The target is a porin family protein from Solimonas, possibly just one domain of it.

Target sequence: MNFLKSGIAAALLVGPCLAFAATPGYLDGYYTADSKLKVHVPGAGSGDDSGDGYGLRVAAPIGDTLFVAAEYQTANLDDSDTDIDQIRAGLGFMMGEQLRFGGLAEYVHLKLDAGGGDSSTPDGYGLHGRIEFAPLPAATLYGQLGYVRVSDHGSADGLEWQVGAAYNFTPMFGAFADYRSTDLKDSDNVDIKLDDVRLGLRWNFGAM

Starting nanobody, numbered sequentially along the chain: EVQLVESGGGLVQAGGSLRLSCVASGITLDKYRTAWYRQPPGNERDWVATIYFVFEIYADSVKGRFTVSRDNAKNTLYLQMNSLEPEDTATYYCWDKRYDIWGQGTLVTVSS

Folding the sequences together gives this model.
């Protein structure tokens, strides 16, 4: 499994395109403290599994308004011993000062690997609206709501939301916690829900 | 042609065990919802167990006694039935949701 290398490569590729702006870029390293996968099959019932893992996330501004983002996340689910890997990369915009709003369009690549030939590599896209609020100079509260569609041999789509908070101990370093919920439905009306609790550290770089 | 063929049914004493097989042709079972159903004599078809990706989901009446599994190399769905009771007597069917097809069924008779 080399998704971490792919995420690192993506972060390195965005470096030369950085334009220094009022909002710094950041690189996050995090722990997925609870990664939970739930399915509900109509007429049959529900199953769930959970685990933990790690990830890397980068956001880099381009001028005053645009940004690029990339993320690699991995988790291993305890009961099925399934690896869930995510690679996301996209382009977005943010406007505003203390209260900021914007959007993000991203490519989403998932890999679910349970071994023994039981694997799925759906990919697709996400389109999100985003709000950020700085109640203090060192603090940011953020929310994101969007639509995700992925497919492999069938398709699933639905809503994804994220809420979180970040705090900078210094201009260069901070920490964050957030929660992302992806709630999809496939063509057979199976509900598929992936929830992630993430806790991590942030390195701020570029403009200030 | 897409088809499902069940086997492994038969007569067994109460408390015994059987393993049913469902061999698929024309489709791959590894990524699609598949299930076992049963039809007791004179009754409607009841859901027994489902595999969805890595999740195994069971009817309450069979939890702890039945185990569903899949062998991707043989494209085969299995139902291991332990601690069988006379109430488990039925024709057992394999079903694939994507193509909405059923097998011919295999009869399981549990005697007291």

All structures and outcomes here come from a prediction model, not from measurement, and real binding may differ.

What happens when the nanobody takes R33->Y in CDR1 along with Y52->R and F53->W in CDR2?

Prediction: Computed binding drops sharply, and the starting design remains the incumbent. The model cannot place this variant reliably. Originally, R33 touches target V41, Y52 lies against V39, V41 and V190 while hydrogen bonding to D186, and F53 meets L112, D118 and S119. Charge or extra bulk beside these partly hydrophobic surfaces could be disruptive, but no single edit can be blamed.

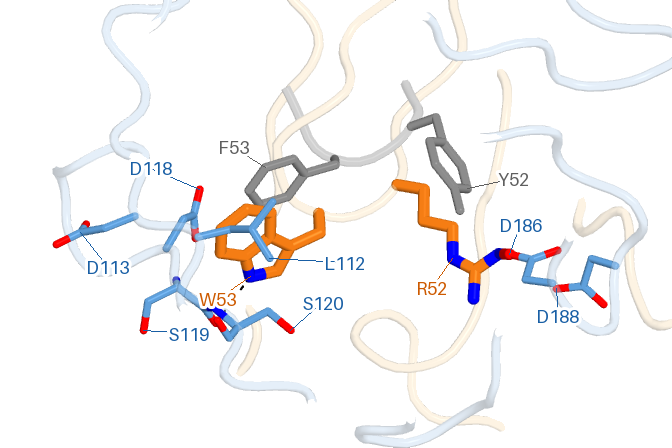
F53->W and Y52->R near target L112, D118 and D186, with old side chains gray, new ones orange and target residues blue. In every panel, a dashed line is a polar contact in that particular model; some don't hold up in repeat predictions, and the text doesn't count them.

How does K31->I in CDR1 fare?

Prediction: The edit is beneficial in the model, and this variant becomes the incumbent. K31 rested against target H153, whereas the isoleucine only grazes D118, S119 and S120. Binder R98 now reaches H153, and F53 trades target S119 for T82. With so little direct contact from I31, the benefit may come from how its neighbors settle.

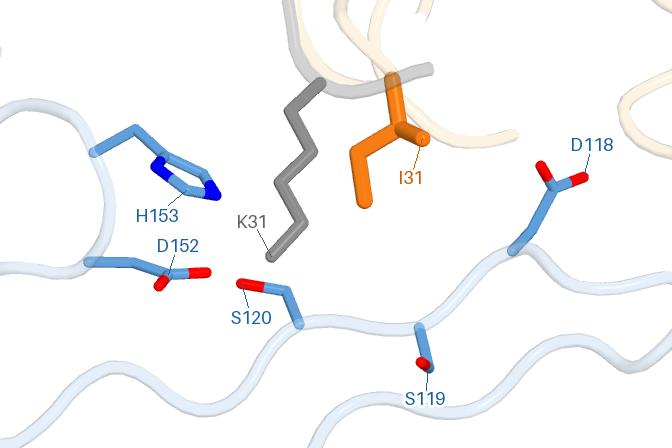
K31->I beside target D118, S119, S120 and H153.

What about R33->T in CDR1, combined with K97->H and R98->S in CDR3?

Prediction: This variant is less likely to bind, by the model, and is set aside. The shorter side chains at 33 and 98 lose their hold on target V41 and H153. H97 still touches target D188 but lacks the lysine's salt bridge, and framework R70 loses its own with target D118. Reduced reach and reduced positive charge could both contribute.

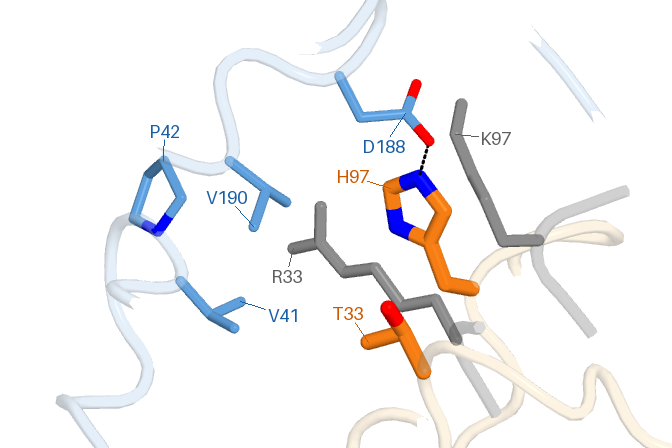
R33->T and K97->H with target V41, D188 and V190.

What does removing a hydroxyl with Y52->F do in CDR2?

Prediction: Computed binding goes down, so the incumbent keeps its tyrosine. Phenylalanine retains target V39 and V190 and picks up I192, but gives up V41 and the hydrogen bond to D186. Tyrosine probably suits this spot because it serves both the valines and the acid next to them.

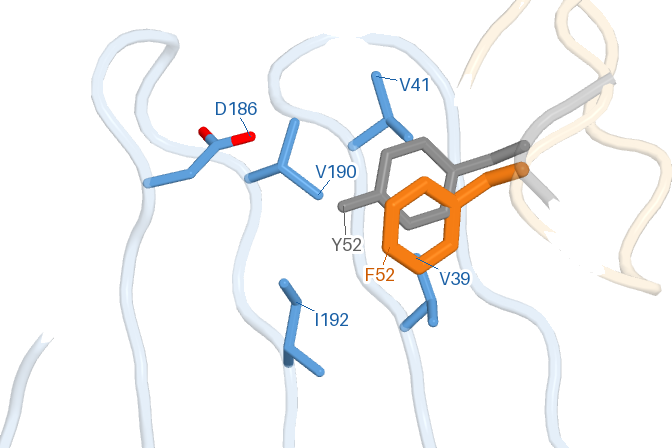
Y52->F among target V39, V41, D186, V190 and I192.

And if CDR2 takes I57->F?

Prediction: The result is a predicted gain and a new incumbent. The ring keeps the isoleucine's contacts with target V41, G45 and S46 and adds A44, while framework N72 comes up against target G117. Alanine and glycine leave a strand's backbone exposed, which plausibly gives a flat aromatic ring a good surface to lie on.

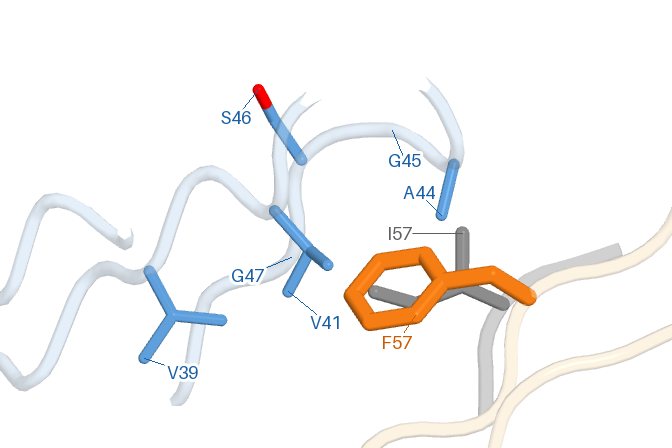
I57->F along target V41, A44, G45 and S46.

What follows from F57->G at the same position?

Prediction: A large predicted loss follows, and F57 stays. The model no longer finds a dependable arrangement for the complex. Glycine has no side chain to cover target V41, A44, G45 and S46, and its flexibility may also loosen this part of CDR2.

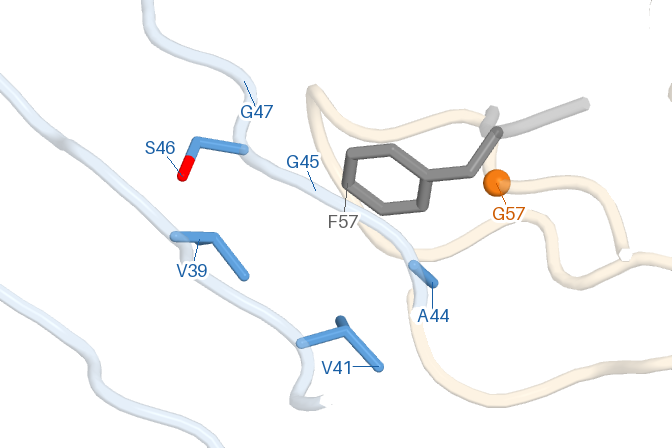
F57->G beside target V41, A44, G45 and S46.

Does Y32->Q in CDR1 make a difference?

Prediction: The edit is neutral in the model and is not carried forward. In the incumbent, Y32 leans on target S120 and hydrogen bonds to it. Glutamine abandons that contact and merely brushes D188, which suggests that the S120 interaction contributes little in this design.

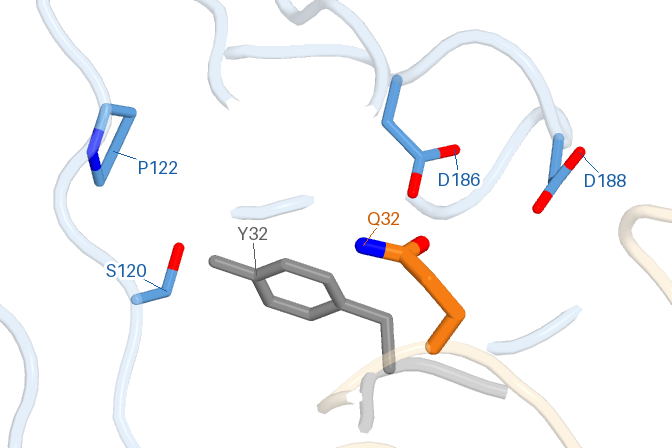
Y32->Q with target S120, D186 and D188.

How do V54->H and F55->Y work together in CDR2?

Prediction: Together they are predicted to be strongly deleterious, and both are dropped. H54 keeps the valine's contact with target S80, reaches A114 and forms hydrogen bonds to S80 and T82. Y55, however, retains only V39 and G47, losing L37, D48 and D49. Framework N72 also comes away from target G116 and G117. The new hydrogen bonds apparently cannot offset these losses.

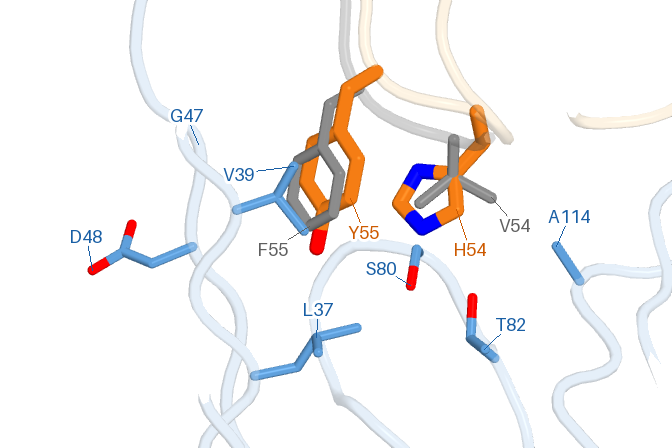
F55->Y and V54->H near target L37, V39, G47, S80 and T82.

What if CDR1 gains a positive charge through Y32->R?

Prediction: Computed binding holds about level, and the incumbent stands. Arginine gives up the tyrosine's hydrogen bond to target S120 and only skims H153, which binder R98 no longer touches. As with glutamine, losing the ring here seems to cost little.

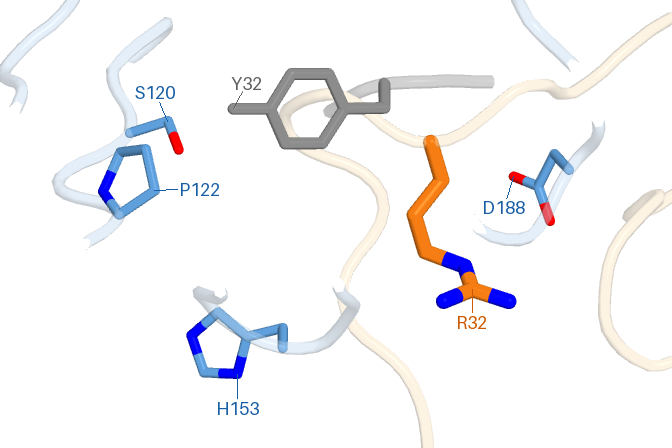
Y32->R with target S120, H153 and D188.

What comes of T34->V in CDR1, V54->I in CDR2 and K97->R in CDR3?

Prediction: The model sees no real change, and none of these edits is kept. Position 34 makes no lasting contact with the target either way. I54 meets target S80 as valine did, and R97 preserves the salt bridge to target D188. Each replacement resembles the original in shape or charge, consistent with the similar outcome.

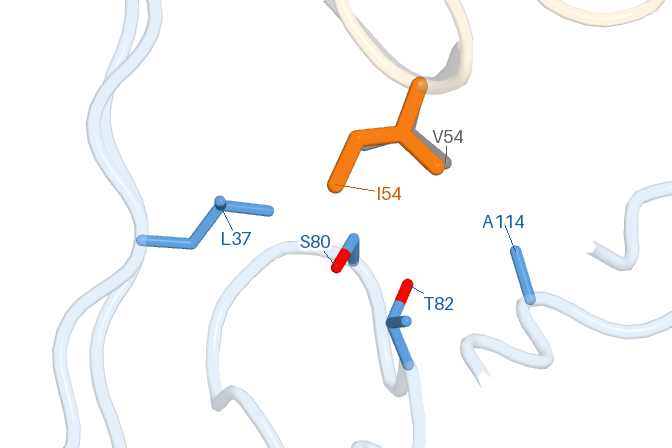
V54->I near target L37, S80, T82 and A114.

How does the CDR2 edit F57->Q play out?

Prediction: The variant is far less likely to bind, by the model, and is discarded. As with glycine, no trustworthy placement emerges. Glutamine has length, but its polar amide is probably a poor cover for target V41 and the A44 to S46 stretch. The order so far, phenylalanine ahead of isoleucine and both well ahead of glycine and glutamine, points to a need for hydrophobic area.

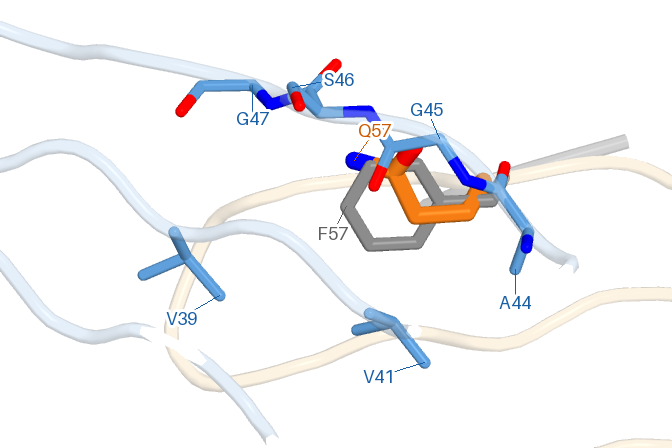
F57->Q beside target V41, A44, G45 and S46.

What does F55->Y do in CDR2 on its own?

Prediction: Computed binding falls steeply, so F55 remains. Tyrosine still touches target L37, V39 and G47 but loses D48 and D49. Binder V54 also leaves target S80, and N72 loses its hydrogen bond to the G116 backbone. The site seems to have no room or partner for a hydroxyl, and this edit could by itself account for the earlier result alongside V54->H.

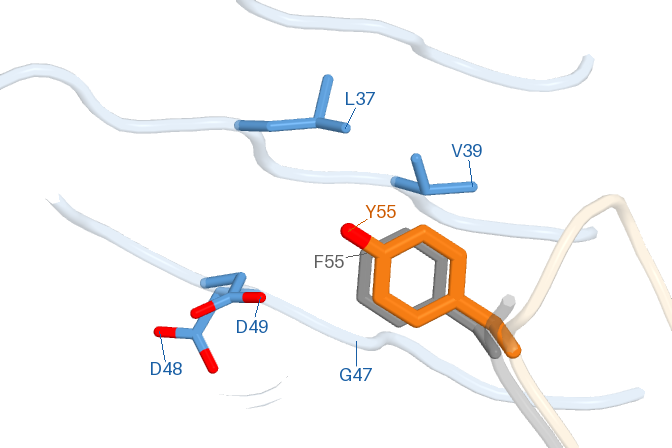
F55->Y with target L37, V39, G47, D48 and D49.

Where does E56->S in CDR2 lead when joined by K97->N and R98->F in CDR3?

Prediction: Computed binding goes up, and all three edits enter the incumbent. Position 56 has no consistent target contact before or after. N97 replaces the salt bridge to target D188 with a hydrogen bond, and F98 takes over the arginine's place against H153. An aromatic ring can pair well with histidine, and removing glutamate may help near an acidic surface, but the contributions cannot be separated.

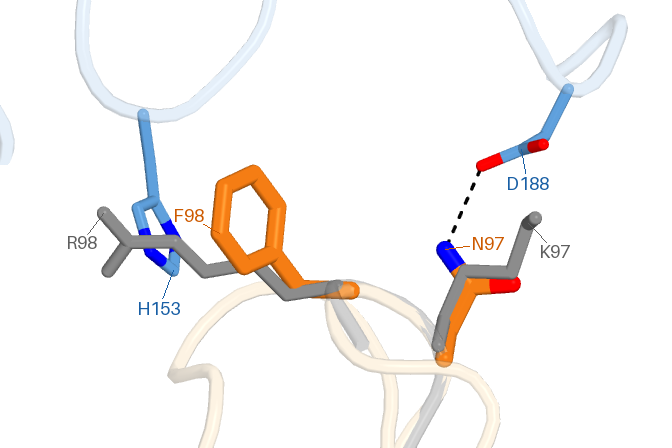
K97->N and R98->F with target H153 and D188.

What is the effect of D30->N and Y32->S in CDR1, plus F53->S in CDR2?

Prediction: The combination brings a heavy predicted loss and goes no further. N30 loses the aspartate's hydrogen bond to target H153, and S32 lets go of S120. Where F53 covered target T82, L112, A114 and D118, serine only brushes S120. The nanobody shifts, pulling F55 off target V39 and G47. Since position 32 tolerated other replacements, the missing F53 ring is a plausible cause, though it was not tested alone.

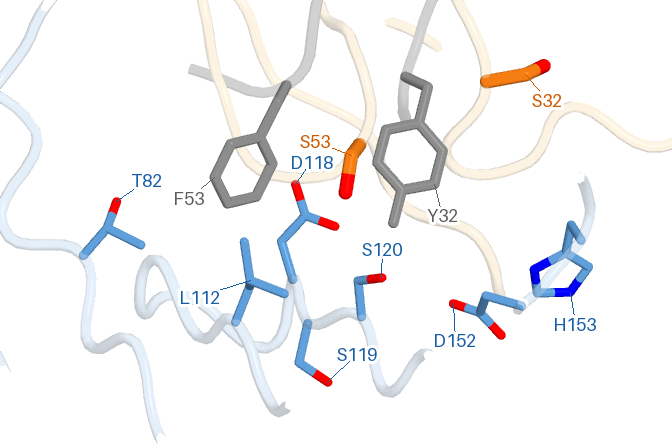
F53->S and Y32->S near target T82, L112, D118, S120 and H153.

How does CDR1 respond to Y32->W with R33->Y?

Prediction: The pair is predicted to be beneficial, and the variant takes over as incumbent. W32 maintains the contact and hydrogen bond with target S120. Y33 gives up the arginine's hydrogen bond to the target P42 backbone, but keeps V41 and extends to D188 and V190. Binder I31 also gains target D118, and F53 gains L37. Broader coverage of the valines may explain the gain, although neither edit is isolated. R33->Y also appeared in the first variant, so an edit's partners and background can change how it looks.

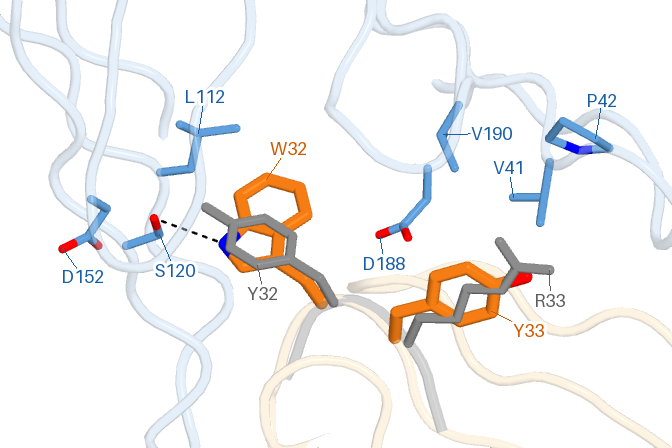
R33->Y and Y32->W with target V41, P42, S120, D188 and V190.

What happens with V54->T and F55->M in CDR2, together with N97->Y in CDR3?

Prediction: By the model, binding becomes much less likely, and the incumbent is unchanged. T54 still meets target S80. M55 keeps most of the phenylalanine's partners but loses D49, while Y97 touches target D188 without the hydrogen bond. Binder F53 also slips off target L37 and D118. Flexible methionine may brace CDR2 less well than a ring, but the other edits could share responsibility.

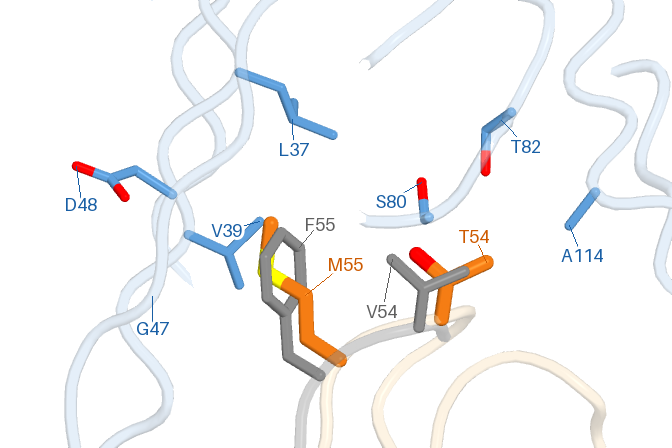
F55->M and V54->T near target L37, V39, G47, D48 and S80.

What about a different ring in CDR2, through F55->H?

Prediction: Computed binding goes down by a wide margin, and the edit is rejected. Histidine holds target V39, G47 and D48 but loses L37 and D49, and neighboring F53 loses L37 too. With tyrosine also faring badly, aromaticity alone appears insufficient. The site seems to favor phenylalanine's particular size and nonpolar character.

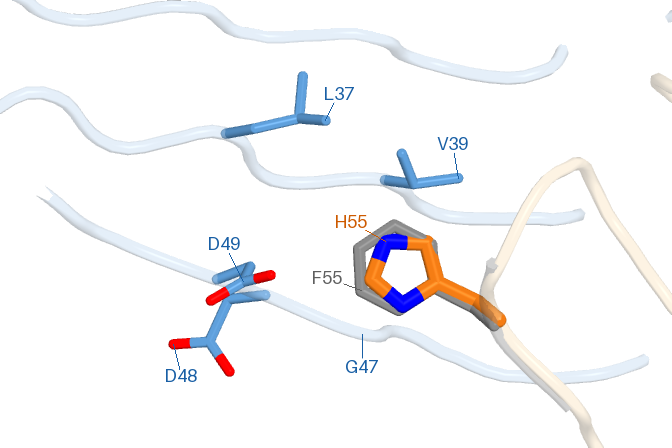
F55->H with target L37, V39, G47, D48 and D49.

Does taking away a hydroxyl with Y33->F matter in CDR1?

Prediction: The edit comes out neutral in the model, so Y33 is retained. Phenylalanine touches the same target residues, V41, D188 and V190. The ring therefore seems to do the work here, unlike at Y52, where the hydroxyl has a hydrogen bond partner.

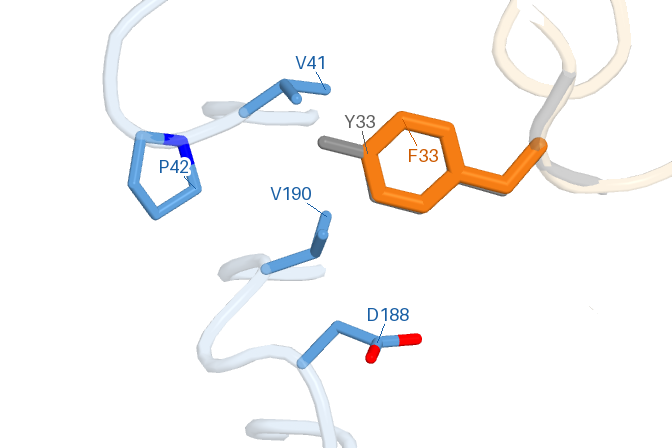
Y33->F beside target V41, D188 and V190.

The best design overall is the incumbent carrying K31->I, Y32->W, R33->Y, E56->S, I57->F, K97->N and R98->F. Its computed binding is far above that of the starting design, and the model is confident in its interface.

Final sequence: EVQLVESGGGLVQAGGSLRLSCVASGITLDIWYTAWYRQPPGNERDWVATIYFVFSFYADSVKGRFTVSRDNAKNTLYLQMNSLEPEDTATYYCWDNFYDIWGQGTLVTVSS

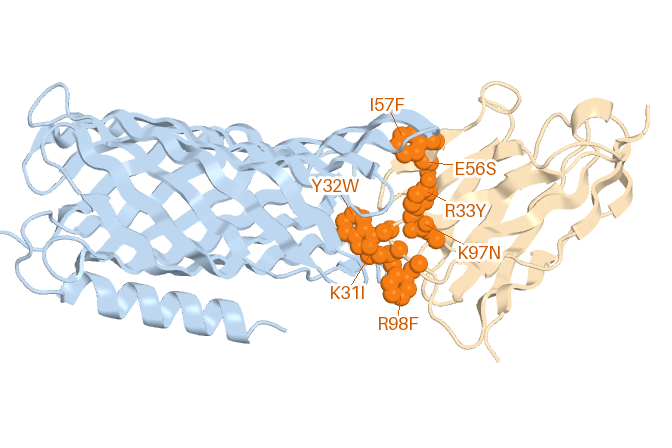
The final complex, with the target pale blue, the nanobody pale orange and side chains that differ from the start as orange spheres.

For this target, the predictions favor an aromatic CDR2 laid across the strands. They prefer phenylalanine at binder position 55, against target L37, V39 and G47 to D49, and again at 57, over V41 and A44 to S46. At 52 they favor tyrosine, with its ring on the valines and its hydroxyl available to target D186. F53, covering the area around target L112, also looks worth keeping, though it was only changed in combinations.

Around that core, the predictions favor isoleucine over lysine at binder position 31 and accept tyrosine or phenylalanine at 33. Position 32 is permissive, and 54 appears to accept valine or isoleucine. The best design also has a hydrogen bond partner for target D188 at 97, a ring against target H153 at 98, and framework R70 and N72 engaging target D118. The changes the predictions most clearly discourage are polar rings at 55, glycine or glutamine at 57, and loss of the hydroxyl at 52.